Student: The target is a PTS sugar transporter from Brevibacterium, or possibly one domain of it.

Its sequence is: MDKAEQIVAGLGGADNIEDIEACITRLRVEITDGSQVDEAALKAAGAFGVVSQGEIVQVVVGPEADILVDDIKDLLP

The starting binder, a nanobody, is: QVQLVESGGGLVQPGGSLRLSCVASGFTLGYSIVNWFRQAPGKEREFVAGVDLSLDIAYYADSVKGRFTVSRDDAKNTVYLQMNSLKPEDTGVYYCKRDDEDGEYELWGQGTQVTVSS

Predicted complex (target, then binder):
Amino acid sequence: MDKAEQIVAGLGGADNIEDIEACITRLRVEITDGSQVDEAALKAAGAFGVVSQGEIVQVVVGPEADILVDDIKDLLP
Amino acid sequence: QVQLVESGGGLVQPGGSLRLSCVASGFTLGYSIVNWFRQAPGKEREFVAGVDLSLDIAYYADSVKGRFTVSRDDAKNTVYLQMNSLKPEDTGVYYCKRDDEDGEYELWGQGTQVTVSS
Repeated sequence: MDKAEQIVAGLGGADNIEDIEACITRLRVEITDGSQVDEAALKAAGAFGVVSQGEIVQVVVGPEADILVDDIKDLLP
Repeated sequence: QVQLVESGGGLVQPGGSLRLSCVASGFTLGYSIVNWFRQAPGKEREFVAGVDLSLDIAYYADSVKGRFTVSRDDAKNTVYLQMNSLKPEDTGVYYCKRDDEDGEYELWGQGTQVTVSS
């Protein structure tokens, strides 16, 4: 499973992602159900850190965040 | 005026250590994202390591993980890059880059030369 697929899974699956964008080194993700976010899975997928507040999850992935978002968007409906 | 100034570069033997400083003036780094890049002659700039100061999360390129450490000193408005176990392939000009949290304003330092040679 590639990095984009692992991150989508750690965010609770494609159906749990309402919106995703890159900002510098972060993924900024709007989540439907925050309880489905698996921080340990995101770190195992290569995230350097995860910060959650309500429906917004920020995942620090490094300087190729925009490329990764493009890959993730290809996995979303 | 706002600026970033790198310092601490120099000539070092393989296996040696250097600590680079990225000092900000004219603004407070505390909500910034600070990344270190390096550029060897004839190559593109490559990411080395960085820190998200707002989230307090450091991150590293695979090639330097375990050898380099990013740290901060908020009182001095400075981010450091500690480089240990240096290799000839670490040679290059090292730049710090600051981005604000929203990604609207970026700032580069002038660079500091690091040369690893026997």

What does the site look like?

Tutor: Target strands supply C23, R26, F48, G49, V50, V51, Q58 and V60, and loops add I24, T25, G62 and P63, making a largely nonpolar surface with one positive charge. Numbering is sequential along each chain, not by an antibody scheme. All structures and binding outcomes here are computed, not measured.

Student: The first round combines I57R and D102F. Binder I57, in CDR2, rests on target F48, G49 and V60, while D102, in CDR3, grazes target C23. Does the pair leave affinity intact?

Tutor: No, predicted affinity drops sharply, and no reliable pose emerges. Putting a charge against a nonpolar patch is a plausible cause, but the two mutations cannot be judged separately. The starting design remains the parent, the best design so far, on which each round builds.

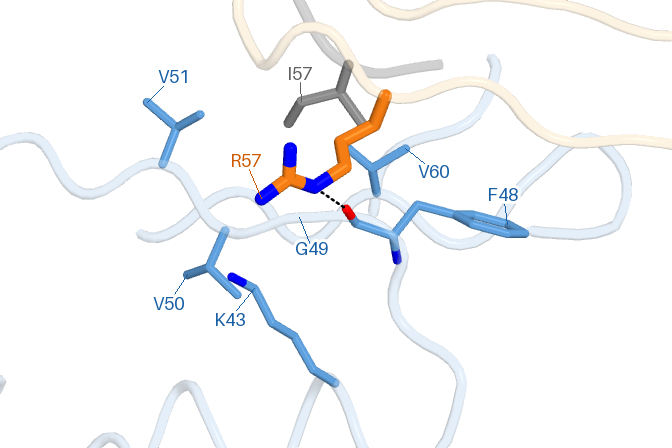
I57R near target F48, G49 and V60, with the old side chain gray, the new one orange and target residues blue. Only one of the repeated predictions is pictured each time, with dashes for its possible hydrogen bonds; some don't hold up in repeat predictions, and the text doesn't count them.

Student: Binder D52 in CDR2 and E101 in CDR3 both form salt bridges with target R26, and E101 also packs against it. Is the D52E, E101D variant better, worse or the same as the parent?

Tutor: Worse, by prediction, with no dependable pose. Both charges survive, but one side chain lengthens and the other shortens, so reach probably matters for at least one bridge.

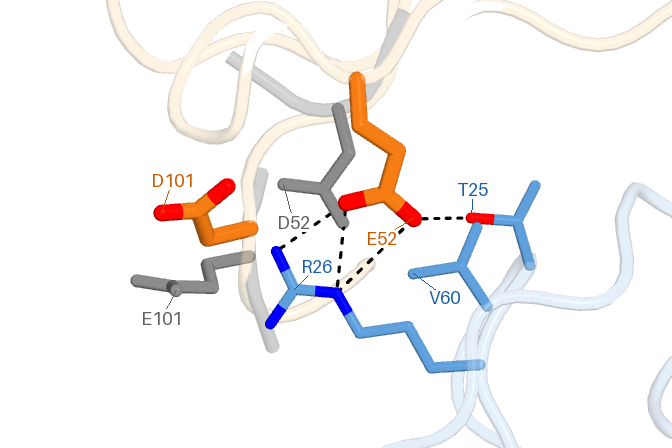
D52E and E101D with target T25, R26 and V60.

Student: Binder A58, in CDR2, only brushes target F48. True or false: with A58Y, the binder no longer binds as well as the parent.

Tutor: False; it is predicted to bind better, and A58Y is carried forward. The tyrosine also only brushes F48, so the contacts do not explain the gain.

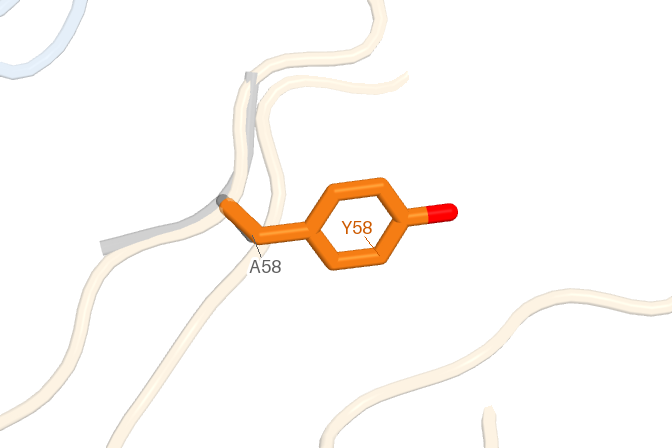
A58Y, with no target residue close enough to draw.

Student: Binder I33, in CDR1, lies against target I24. Does I33T leave affinity intact?

Tutor: No, modelled affinity drops. Threonine still meets I24, but binder E101 loses both its packing and its salt bridge with target R26. The smaller, more polar side chain may support the neighbouring loop less well.

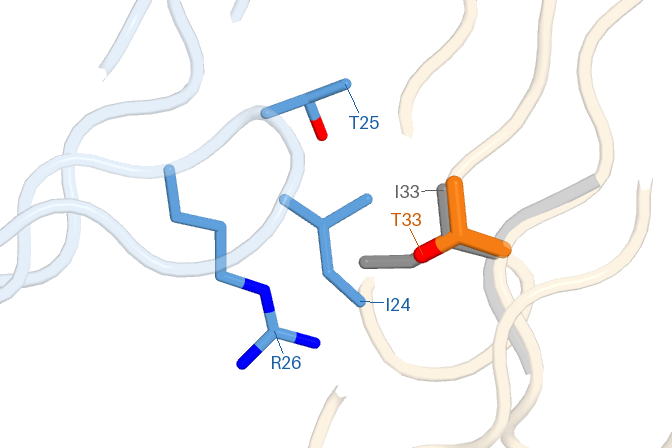
I33T with target I24, T25 and R26.

Student: Back to binder I57, on target F48, G49 and V60. Is I57L better, worse or the same?

Tutor: Worse, in the prediction. Leucine keeps G49 and V60 but loses F48, and binder Y59 comes off target T25. The two side chains are isomers, which suggests that this patch selects for shape as well as greasiness.

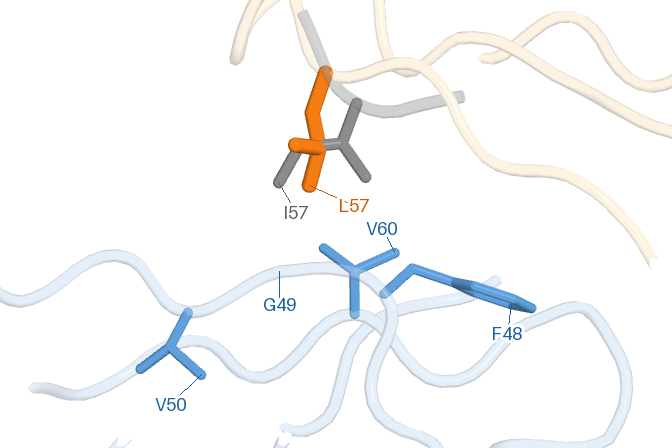
I57L with target F48, G49, V50 and V60.

Student: Binder Y58 has only that glancing contact with target F48. True or false: Y58G weakens binding.

Tutor: True, it is expected to bind less well. The F48 contact stays marginal, binder Y59 gains target G62, and binder E101 stops packing against target R26. Glycine may loosen the backbone between two interface residues.

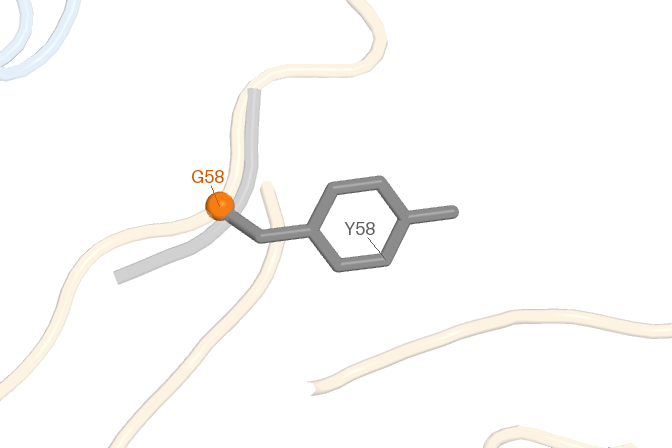
Y58G, with no target residue near enough to show.

Student: Does D52W, which replaces a binder aspartate bridged to target R26, leave affinity intact?

Tutor: No, computed affinity falls steeply, and the binder cannot be placed with confidence. Tryptophan removes the negative charge and probably crowds the space beside the arginine.

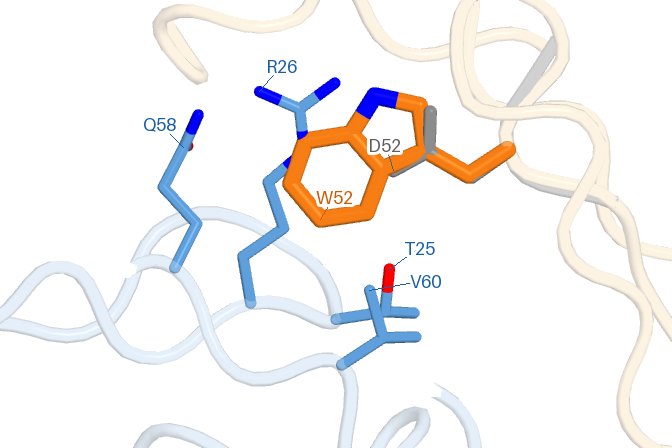
D52W laid onto the parent's pose, with target T25, R26, Q58 and V60.

Student: Binder D99, in CDR3, sits against target I24. How does D99M compare with the parent?

Tutor: It is predicted to be worse. Methionine keeps the I24 contact, but binder E101 no longer packs against target R26. Although a nonpolar residue looks a natural partner for isoleucine, the aspartate may help shape CDR3.

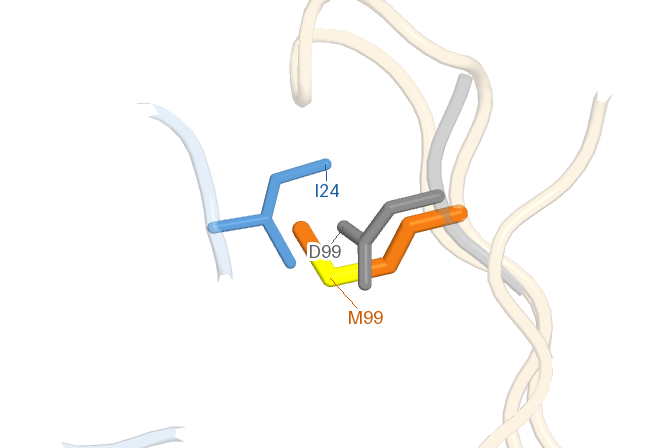
D99M beside target I24.

Student: Binder L55, in CDR2, leans on target R26 and V51. True or false: with L55G, binding falls short of the parent's.

Tutor: True, modelled binding is weaker. Glycine leaves R26 and hardly reaches V51. Binder S54 gains a hydrogen bond to R26, while binder E101 loses its packing there. The new bond apparently cannot replace the lost nonpolar surface.

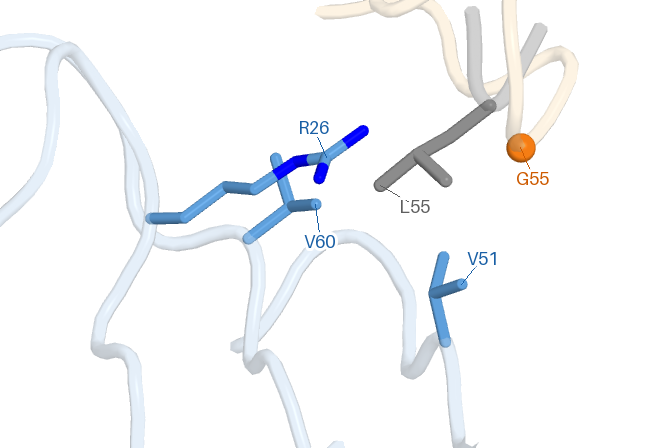
L55G with target R26, V51 and V60.

Student: This round pairs Y31R with D102E. Binder Y31, in CDR1, has no steady target contact, and D102 grazes target C23. Is affinity unchanged?

Tutor: No, predicted affinity actually increases, and both mutations join the parent. R31 finds no lasting partner and E102 still only grazes C23. The contacts offer no explanation, and neither mutation can take the credit alone.

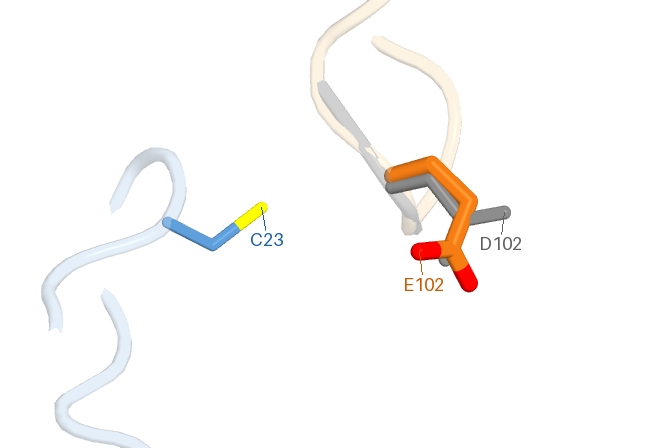
D102E beside target C23.

Student: Binder Y58 and E102 lightly touch target F48 and C23, respectively. Is Y58A with E102Y better, worse or the same?

Tutor: Far worse, as computed. Both contacts stay faint, but binder E101 loses its packing and salt bridge with target R26. Undoing the earlier gain at 58 and placing a bulky ring next to E101 could each contribute.

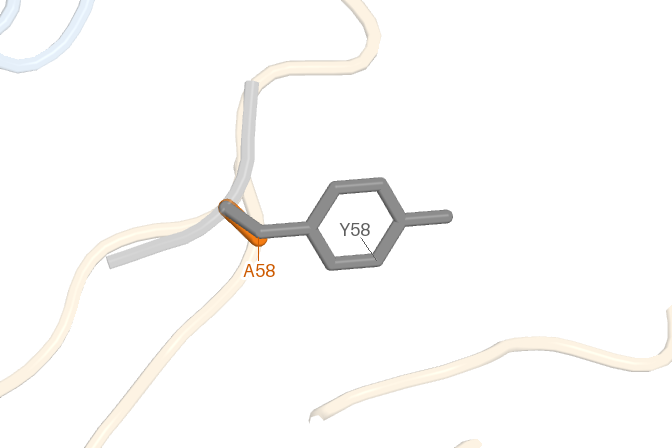
Y58A, with no target residue within drawing range.

Student: Binder L55 again, on target R26 and V51. True or false: the L55I variant binds less well than the parent.

Tutor: True, and the predicted loss is large. Isoleucine holds V51 but not R26. Binder S54 again gains a hydrogen bond to R26, and binder E101 stops packing there. Branching nearer the backbone probably fits poorly beside the arginine.

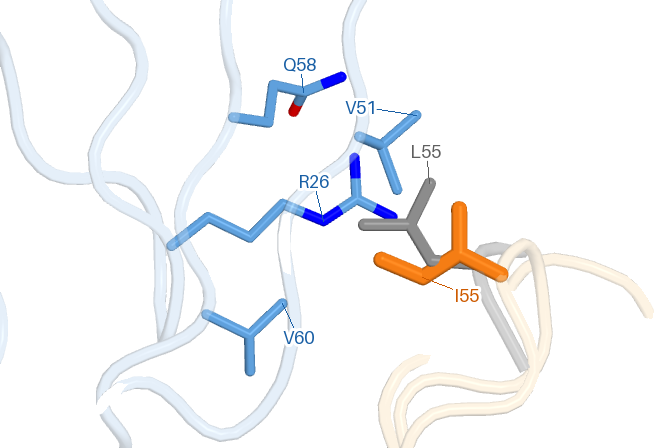
L55I with target R26, V51, Q58 and V60.

Student: Binder D100, in CDR3, scarcely meets target I24. Does D100W preserve affinity?

Tutor: No, expected affinity drops a long way. Tryptophan scarcely meets I24 either, so the contacts leave this unexplained. The loop may need the charge or tolerate bulk poorly.

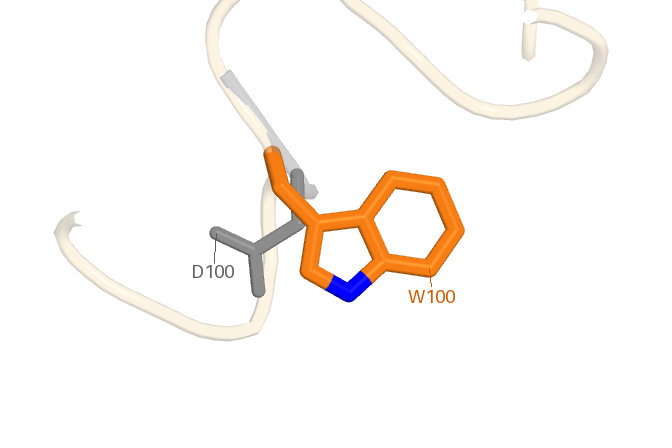
D100W, with no target residue close enough to appear.

Student: Binder N35, in CDR1, skims target I24 and T25. Is N35A better, worse or the same?

Tutor: Far worse in the model, and the pose shifts. Alanine now packs against I24, binder I33 gains target R26, and binder Y59 gains target G62 and P63. But binder I57 loses target F48, G49 and V60. The asparagine may set the orientation that keeps I57 seated.

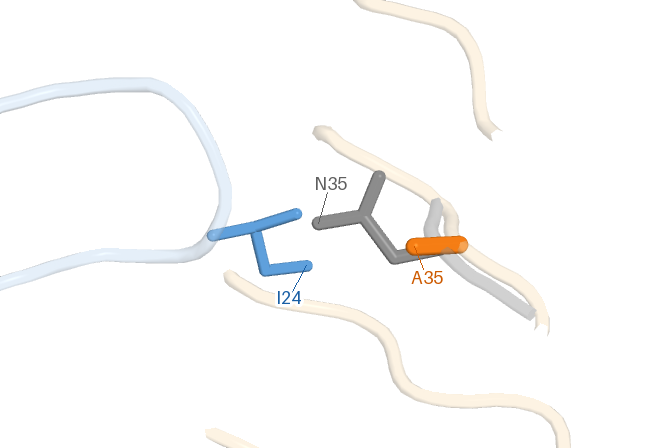
N35A near target I24, with the parent laid onto the new pose.

Student: Binder G103, in CDR3, brushes target C23 and I24. True or false: G103T costs binding strength.

Tutor: True, predicted binding is much weaker. Threonine makes no stable target contact, and binder E101 loses its packing against target R26. Glycine may permit a backbone turn that a branched residue resists.

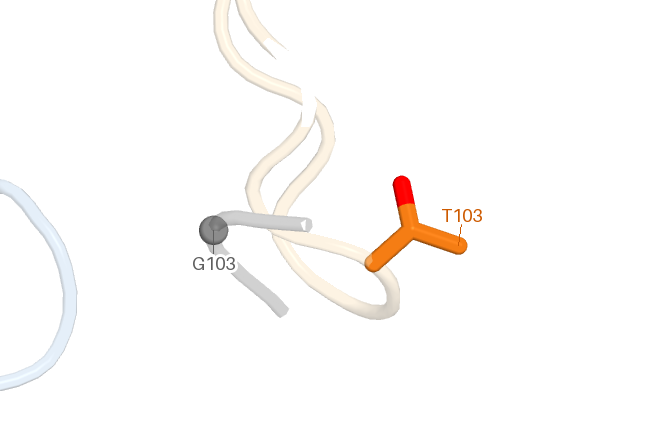
G103T, with the parent laid onto the new pose and no target residue close enough to draw.

Student: Binder D99 rests on target I24. Does D99G leave affinity intact?

Tutor: No, computed affinity drops. Glycine hardly reaches I24. Since methionine keeps that contact and also loses out, aspartate probably offers something beyond packing, such as charge or loop support.

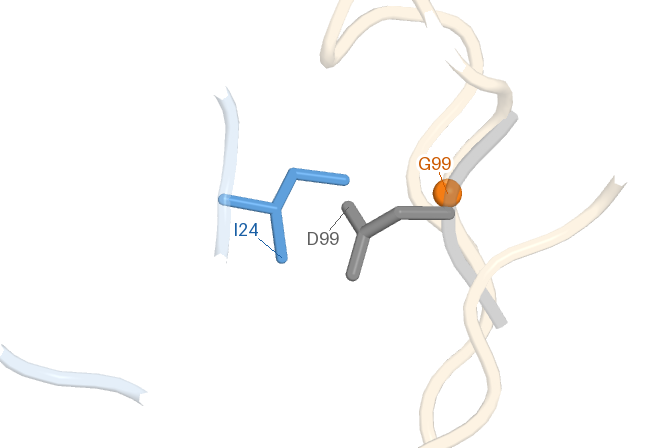
D99G beside target I24.

Student: Binder Y59, in CDR2, covers target T25, F48 and V60. Is Y59L better, worse or the same as the parent?

Tutor: Far better, by prediction, and Y59L is kept. Leucine touches the same residues, so the contacts alone do not explain it. A smaller, wholly nonpolar side chain may settle onto this patch more comfortably than a rigid ring with a hydroxyl.

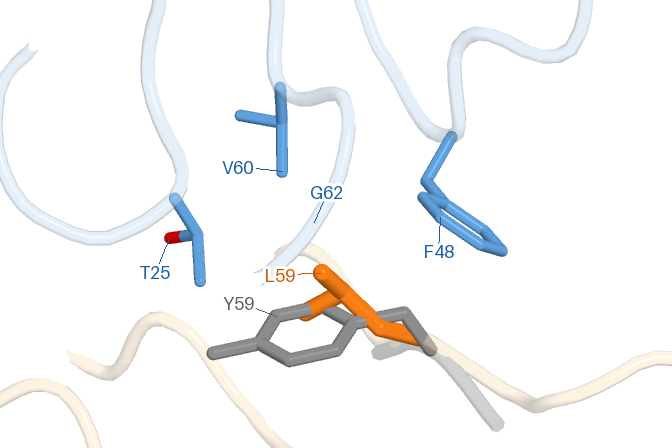
Y59L with target T25, F48, V60 and G62.

Student: Binder L55 lies against target R26 and V51. True or false: with L55D, the binder no longer matches the parent.

Tutor: True, it is modelled to bind far less well. Aspartate keeps V51 and forms a salt bridge with R26. However, binder E101 loses its own bridge and packing there, gaining a backbone hydrogen bond to target R28. The new acid seems to displace an existing partner while sacrificing leucine's nonpolar bulk.

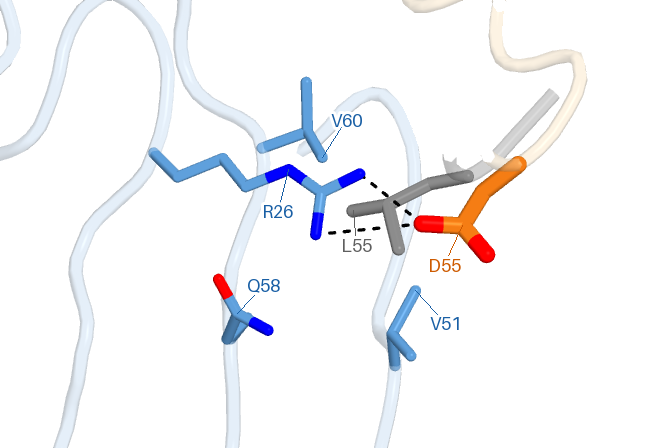
L55D with target R26, V51, Q58 and V60.

Student: Which design is best overall?

Tutor: The one carrying Y31R, A58Y, Y59L and D102E. It is predicted to bind far better than the starting design, and its interface is modelled with confidence.

Its sequence is: QVQLVESGGGLVQPGGSLRLSCVASGFTLGRSIVNWFRQAPGKEREFVAGVDLSLDIYLYADSVKGRFTVSRDDAKNTVYLQMNSLKPEDTGVYYCKRDDEEGEYELWGQGTQVTVSS

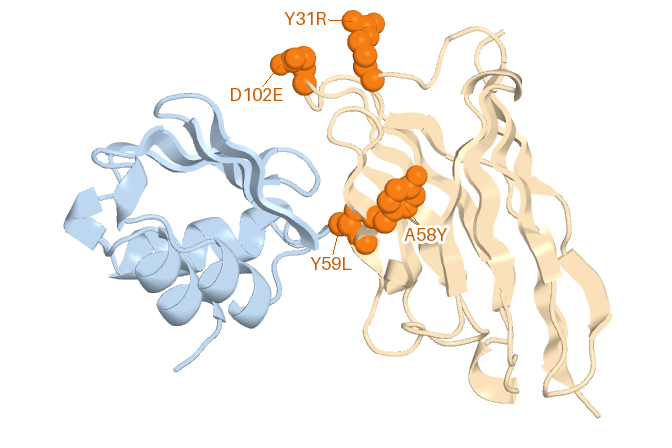
The final complex, with the target pale blue, the binder pale orange and the side chains that differ from the start as orange spheres.

Student: So what does this target want from a binder?

Tutor: Around target R26, the predictions favor two acids, binder D52 and E101, plus a leucine at 55 that also reaches target V51. Every variant that loses E101's packing against that arginine fares worse, even when the mutation lies elsewhere.

On the patch around target F48 and V60, they favor aliphatic side chains of particular shapes: isoleucine at binder 57 and leucine at 59. Target I24 is best served by binder I33 and D99 among the residues tried. Binder F47, in the framework, rests on target P63 but is untested.

Beyond the main contacts, the predictions favor binder Y58, R31 together with E102, and keeping N35, D100 and G103. They argue against bulk at binder 52 or 100, glycine at 55, 58 or 99, and a competing acid at 55. Even conservative swaps such as L55I and I57L lower predicted affinity, so side chains here need to match the surface in shape as well as chemistry.